Nanobody substitutions against a DUF234 domain

The target is a DUF234 domain-containing protein from a Methanophagales archaeon.

Target sequence: MPDDFRACRNHPKNNAFIGLAFEEIAAEFLRNNYRVGKWWHKDTEIDLVGVRKGEVAFFEVKWRDMGYGDAIKVLQRLEEKAEAVELKGKRSYGVIARKIEGKEKLRDYPVYDLSNLSERNHKISRD

Starting nanobody, numbered sequentially rather than by an antibody scheme: QVKLEESGGGSVQTGGSLRLTCAASGRTFSRLTMGWFRQAPGKEREFVSGINWNGHLTGYADSVKGRFTISRDNAKNTVDLQMNSLKPEDTAIYYCAAGERSLLLDREGKYDYWGQGTQVTVSS

Backbone model:
């Protein structure tokens, strides 16, 4: 039987495709500062993990608008998930979304949205 | 380093109120997540309440929600626990705890610094 190339054709879903593209854009943004990969273990995953000397930075990537409270919930869940990660270093937790309201209240955490992602050579400070 | 000292403990009747205060010494109080834990005789230490470094996130154990209120004063380097409608089940040693930059307020392992504890006794 010839291969079933019609059954193998991929039809990207609109929201899933946009989310994957946004995650890759977020990964490229982070690569200015980190060596970037994805972490996954069993039924738990973290969208992006950035490593540089002495630091492990965890990020969730969401193609949606969120307020301060939503961002806090995302950061709390991210910190909880990261307990399973065995990488050494000072840990930080951040979120990258389409738009984030209330970023001033989150300034101790790396929070970014589209307004940040176009910034050339963005440097992510250490604490 | 951070040193924590609790005060305000004592004995009250059921239905009474107490206000616990935890005084922190150290230059980094404004970066600390603060928590209250308690341990009754013969029981494991349990989470009571927590507050993040800027005061915008608070948490409470289900058993105290609506009766206890946590607050912080970064100018005085203190965190308070106002305890209202006290019950005999609230009798315990209450410990103040501090940890850096955690949003997981109820996770005992996130707290690196602990006070000596203050006794709260609620009688029938």
């Amino acid at each position: 039987m010839p291969d079933d190339f019609r059954a193998c054709r991929n039809h990207p879903k609109n929201n899933a495709f946009i989310g994957l593209a946004f995650e890759e854009i977020a990964a490229e943004f982070l690569r200015n500062n980190y060596r970037v990969g994805k972490w996954w273990h069993k039924d738990t995953e973290i969208d992006l993990v950035g490593v540089r000397k002495g630091e492990v930075a965890f990020f969730e990537v969401k193609w949606r608008d969120m307020g301060y409270g939503d961002a806090i919930k995302v950061l709390q869940r991210l910190e909880e998930k990261a307990e399973a990660v065995e990488l050494k270093g000072k840990r930080s937790y951040g979120v990258i979304a389409r738009k984030i309201e209330g970023k001033e209240k989150l300034r101790d955490y790396p929070v970014y949205d589209l307004s940040n992602l176009s910034e050339r050579n963005h440097k992510i400070s250490r604490d | 380093q951070v040193k924590l000292e609790e005060s305000g403990g004592g004995s009250v009747q059921t239905g009474g109120s107490l206000r616990l205060t935890c005084a922190a010494s150290g230059r980094t109080f404004s970066r600390l997540t603060m928590g209250w834990f308690r341990q009754a005789p013969g029981k494991e230490r349990e989470f009571v309440s927590g507050i993040n470094w800027n005061g915008h996130l608070t948490g409470y154990a289900d058993s105290v929600k609506g009766r206890f209120t946590i607050s912080r004063d970064n100018a005085k380097n203190t965190v308070d626990l106002q305890m209202n409608s006290l019950k005999p089940e609230d009798t315990a040693i209450y410990y103040c705890a501090a940890g850096e930059r955690s949003l997981l307020l109820d996770r005992e392992g996130k707290y690196d610094y602990w006070g000596q504890g203050t006794q709260v006794t609620v009688s029938s």

Every structure and outcome described here is a computed prediction, not a laboratory measurement.

What does W53H+N54L+L104T do to the starting nanobody, our first template? The predicted effect is strongly negative. In the template, Trp53 in CDR2 hydrogen-bonds to target Asp108 and rests against target Tyr109, while Leu104 in CDR3 lies on the target helix at Gln76, Glu79 and Glu80. Binder Asn54 only grazes the target. The new design cannot be placed reliably, so its contacts cannot tell us which substitution is responsible.

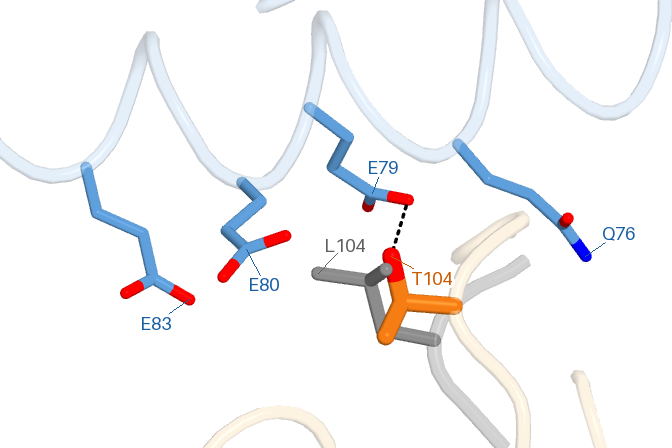
L104T is shown with the old side chain in gray, the new in orange, and target Gln76, Glu79, Glu80 and Glu83 in blue. Only one of the repeated predictions is pictured each time, with dashes for its possible hydrogen bonds; the text follows the consensus of the predictions, so the two can differ.

How does H56D+S102P+D106S compare with the template? It is inferior by the score. Binder His56 lay against target Lys105, whereas Asp56 meets target Tyr68. Binder Ser102 hydrogen-bonded to target Glu79, which proline cannot do, having no hydroxyl. That loss is a plausible cause, though not an isolated one. Binder position 106 makes no lasting contact in either form.

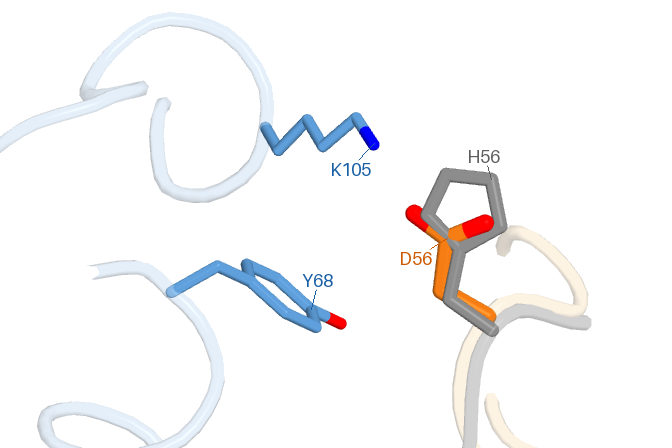
H56D is shown with target Tyr68 and Lys105.

What follows from K110Y in CDR3? It is expected to hurt. Lys110 formed a salt bridge with target Glu79, while tyrosine packs against and hydrogen-bonds to target Glu83. Binder Leu103 also loses touch with target Ile72. A neutral ring seems a poor exchange for a positive charge beside this acidic helix.

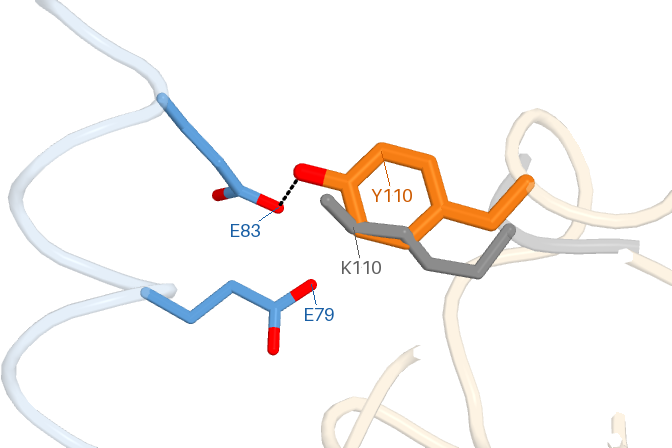
K110Y is shown with target Glu79 and Glu83.

Where does W53H+L104Q+R107K stand? It is far inferior by the score. His53 preserves tryptophan's contacts with target Asp108 and Tyr109. Gln104 hydrogen-bonds to the backbone of target Gln76 and still meets Glu79, but leaves Glu80. The binder's Arg107 had salt bridges with target Glu80 and Glu83, and the shorter lysine holds neither. The weakened hold on the helix may explain the result.

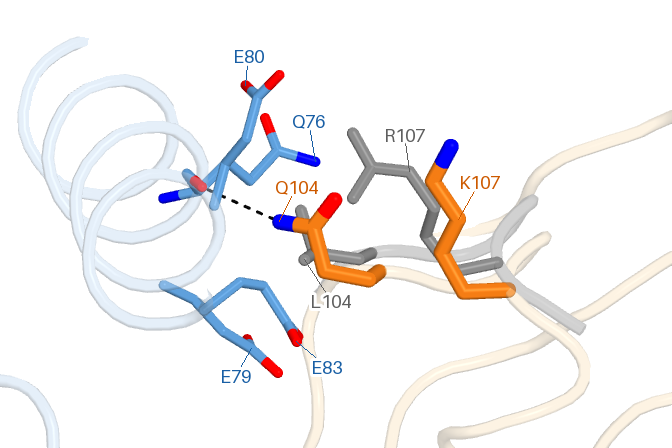
L104Q and R107K are shown with target Gln76, Glu79, Glu80 and Glu83.

What about L103F in CDR3? The predicted effect is about neutral, and the template stays. Leu103 sits among target Ile72, Leu75, Gln76 and Tyr109, with its backbone hydrogen-bonded to Gln76 and Glu79. Phenylalanine keeps all of this except the Ile72 contact, suggesting that this largely hydrophobic site accepts a ring without rewarding it.

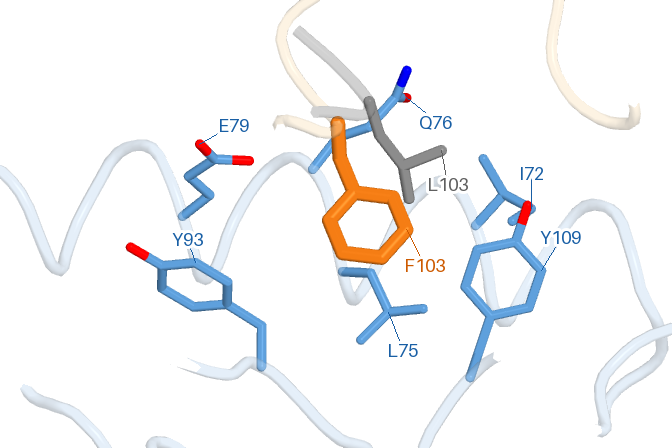
L103F is shown with target Ile72, Leu75, Gln76, Glu79, Tyr93 and Tyr109.

How does W53Q fare? It is expected to help, and this design becomes the template. Tryptophan hydrogen-bonded to target Asp108 and packed against target Tyr109; glutamine swaps these roles. Neighboring binder Asn54 gains a hydrogen bond to Asp108, although binder Leu103 loses some packing. A slimmer polar side chain may let CDR2 fit this target loop more closely.

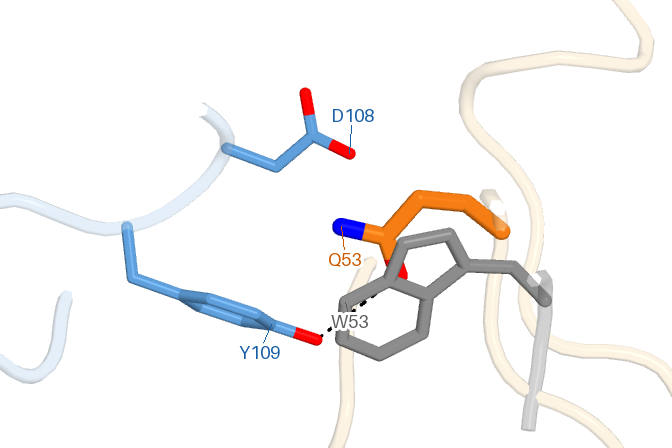
W53Q is shown with target Asp108 and Tyr109.

What does S30D+N54G+D112A do? The predicted effect is positive, and all three substitutions enter the template. Binder positions 30, in CDR1, and 112, in CDR3, have no persistent target contact before or after. Gly54 gives up asparagine's hydrogen bond to target Asp108, but binder Asn52 and His56 each gain one, and His56 also packs against target Arg107. Glycine's flexibility may let CDR2 rearrange, though the credit cannot be assigned to one substitution.

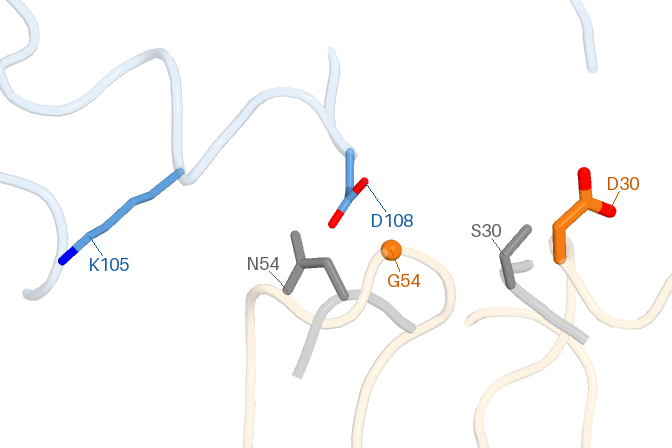
N54G and S30D are shown with target Lys105 and Asp108.

What is the effect of H56V on this template? It is expected to hurt. His56 reached target Arg107 and Asp108 and made a backbone hydrogen bond to target Tyr68. Valine only packs against Tyr68, and binder Asn52 loses its hydrogen bonds to target Asp108 and Tyr109. In this setting, the contacts gained elsewhere apparently do not compensate for the broken polar network.

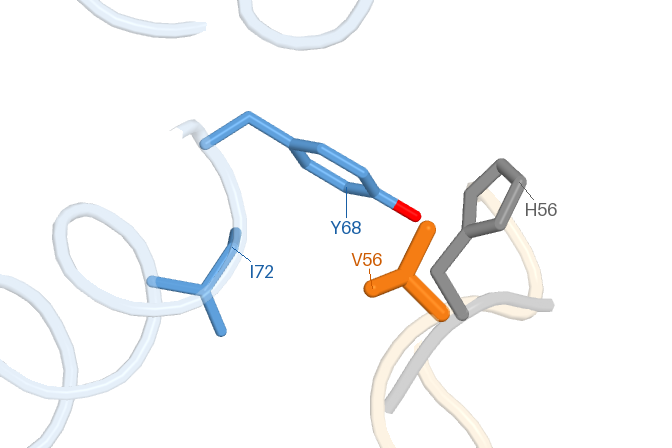
H56V is shown with target Tyr68 and Ile72, the old binder overlaid on the new pose.

How does R31Y+N52R+G55E compare? The design is inferior by the score. Binder position 31 only brushes the target either way. Arg52 loses asparagine's hydrogen bonds to target Asp108 and Tyr109. Glu55, replacing a glycine that had little contact, packs against target Ile72 and hydrogen-bonds to Tyr109, but binder His56 loses its bonds to target Tyr68 and Asp108. The longer side chains may disrupt more of CDR2 than they add to it.

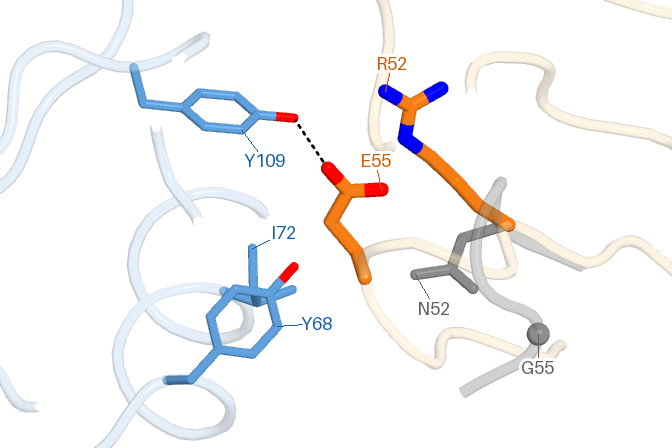
G55E and N52R are shown with target Tyr68, Ile72 and Tyr109, the old binder overlaid on the new pose.

What happens with G54Y+R101P+L103R? The predicted effect is sharply negative. No dependable binding arrangement emerges, so any explanation rests on the old contacts. Binder Arg101 had a salt bridge with target Asp127, which proline cannot make. Arg103 would bring a charge to where leucine met target Leu75, Tyr93 and Tyr109, and Tyr54 adds bulk to CDR2. Any of these could contribute.

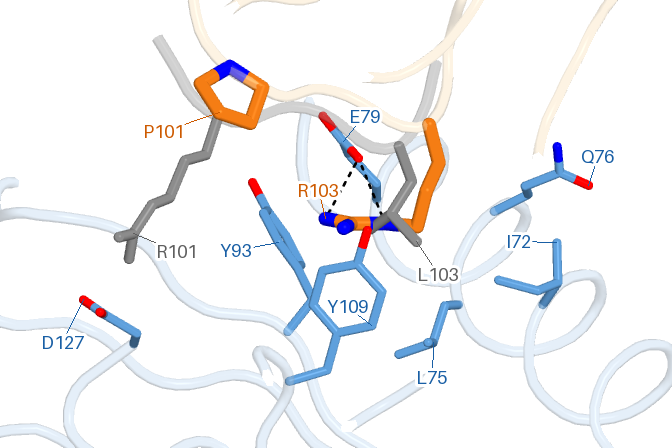
L103R and R101P are shown with target Ile72, Leu75, Gln76, Glu79, Tyr93, Tyr109 and Asp127.

How does G55S+S102A+L104V turn out? It is expected to hurt considerably. Ser55 makes no lasting contact, and Val104 keeps leucine's partners, target Gln76, Glu79 and Glu80. Ala102, however, cannot repeat serine's hydrogen bond to Glu79, and binder Arg107 loses its salt bridge with Glu80. These polar losses may matter, though with other contacts gained they do not fully explain so large a drop.

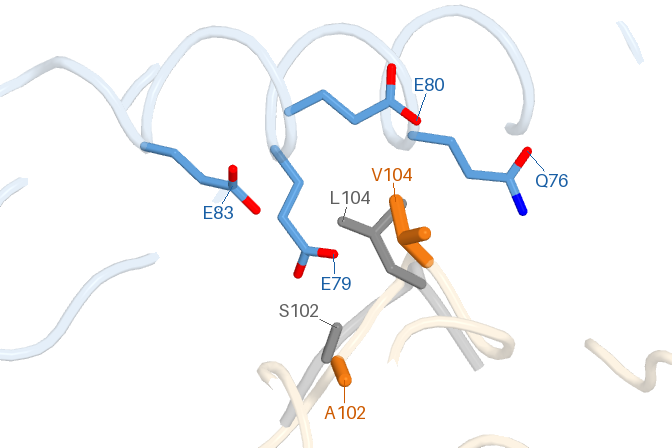
L104V and S102A are shown with target Gln76, Glu79, Glu80 and Glu83.

What does G54P+S102K+R107W yield? The design is much inferior by the score, and its position on the target is uncertain. It removes both binder Ser102, which hydrogen-bonded to target Glu79, and binder Arg107, which paired with target Glu80. Proline also restricts the CDR2 backbone where glycine was flexible. Lysine might seem suited to Glu79, but its effect cannot be separated from the others.

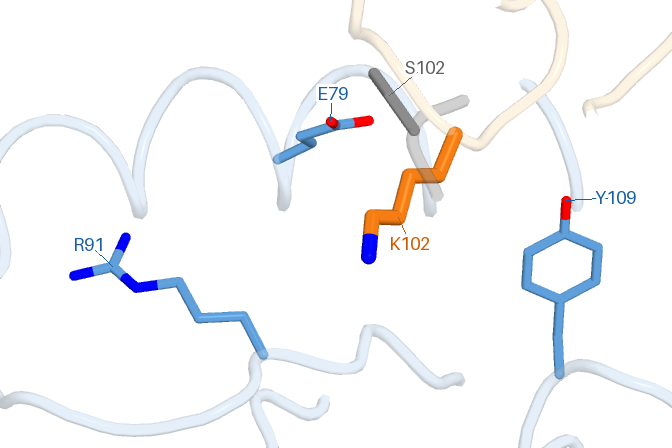
S102K is shown with target Glu79, Arg91 and Tyr109.

What about T33V+H56V+G99A? By the score this design is superior, and it becomes the template. Binder positions 33 and 99 make no steady target contact before or after, yet the nanobody shifts on the target. Val56 gives up histidine's polar bonds and packs against both target Tyr68 and Ile72, while binder Asp30 gains a salt bridge with target Arg107 and binder Arg31 comes to rest against that arginine. Binder Asn52 loses its bonds to target Asp108 and Tyr109, and binder Arg101 its bridge to target Asp127. Since H56V alone hurt on the same template, the gain requires one or both companions, which may reshape the loops from within.

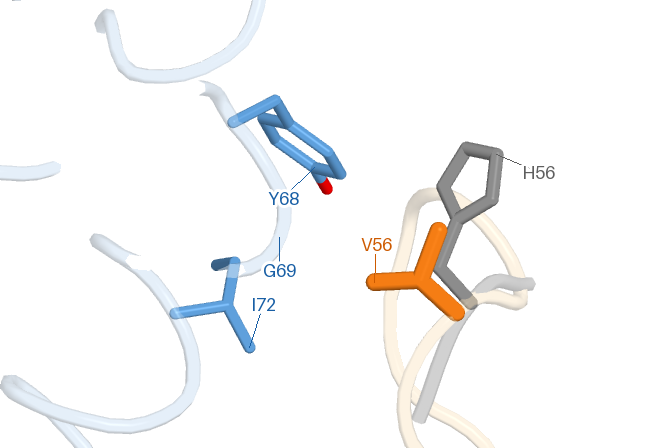
H56V is shown with target Tyr68, Gly69 and Ile72, the old binder overlaid on the new pose.

What does L104F do here? The predicted effect is large and negative. Leucine lay along target Glu79, Glu80 and Glu83; phenylalanine covers Gln76, Glu79 and Glu80 instead. The binder shifts, and its Asp30 and Arg31 lose contact with target Arg107. The ring may fit the helix poorly enough to displace CDR1 as well.

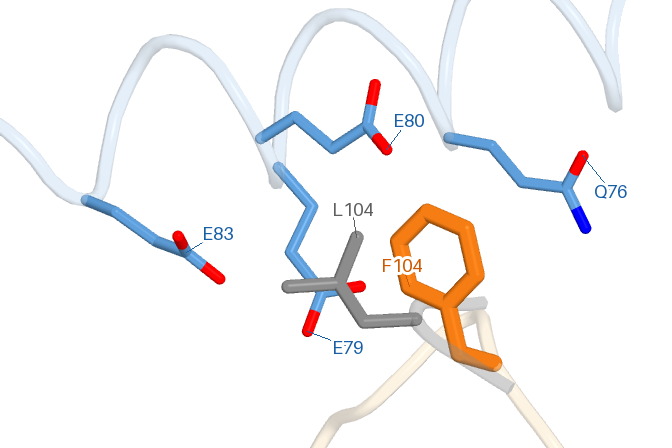
L104F is shown with target Gln76, Glu79, Glu80 and Glu83.

How does R101H+S102A+L103I fare? It is expected to hurt badly. Binder Arg101 packed against target Asp108 and made a backbone hydrogen bond to target Tyr109, whereas histidine hardly reaches the target. Ala102 loses the hydrogen bond to target Glu79. Ile103 keeps leucine's backbone bonds and most of its packing, but leaves target Ile72. The binder shifts and CDR1 lets go of target Arg107, plausibly because CDR3 is seated differently.

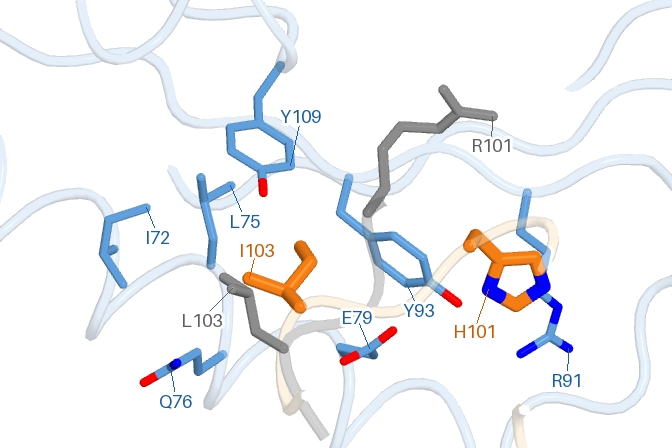
L103I and R101H are shown with target Ile72, Leu75, Gln76, Glu79, Arg91, Tyr93 and Tyr109.

Where does V56D+S102P+A112N stand? It is inferior by the score, by a wide margin. Asp56 hydrogen-bonds to target Tyr68 but loses valine's contact with target Ile72, placing a charge by a hydrophobic patch. Pro102 forfeits the hydrogen bond to target Glu79, and binder position 112 remains out of contact. Either loss could contribute.

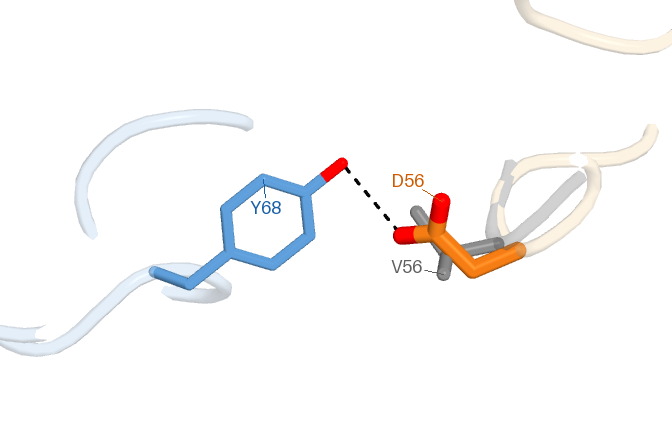
V56D is shown with target Tyr68, the old binder overlaid on the new pose.

The best design overall carries S30D+T33V+W53Q+N54G+H56V+G99A+D112A. It is far superior to the start by the score, and its interface is predicted with confidence.

Final sequence: QVKLEESGGGSVQTGGSLRLTCAASGRTFDRLVMGWFRQAPGKEREFVSGINQGGVLTGYADSVKGRFTISRDNAKNTVDLQMNSLKPEDTAIYYCAAAERSLLLDREGKYAYWGQGTQVTVSS

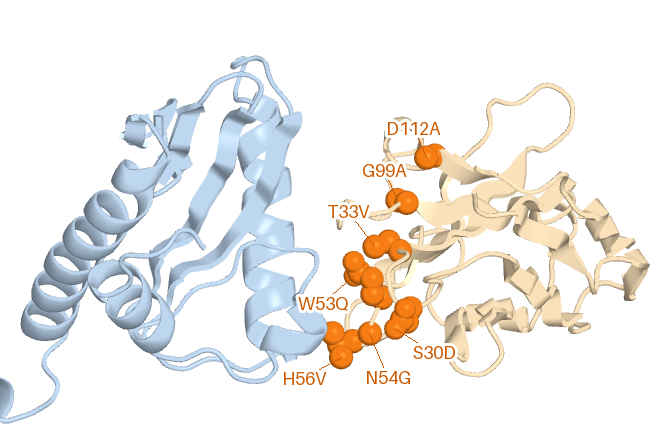
The final complex is shown with the target in pale blue, the binder in pale orange, and side chains that differ from the start as orange spheres.

The predictions favor keeping the original CDR3 contacts with the target helix. Binder position 103 suits a hydrophobic side chain, leucine or phenylalanine, against target Leu75 and Tyr109. Binder Leu104 lies along the glutamates, Ser102 offers a hydroxyl to target Glu79, and Arg107 reaches target Glu83, while Arg101 meets target Asp108 and Tyr109. Phenylalanine at binder position 104 and tyrosine in place of Lys110 are each disfavored alone. Every design replacing binder Arg101, Ser102 or Arg107 also fares worse, though always with other substitutions present.

In CDR2, the predictions favor polar glutamine over tryptophan at 53, facing target Tyr109, and a compact hydrophobic valine at 56 against target Tyr68 and Ile72, provided Val33 and Ala99 accompany it. Gly54 and Asp30, which ends up paired with target Arg107, are favored as part of a group. Combinations putting aspartate at binder position 56, or long charged side chains at 52 and 55, are predicted to hurt.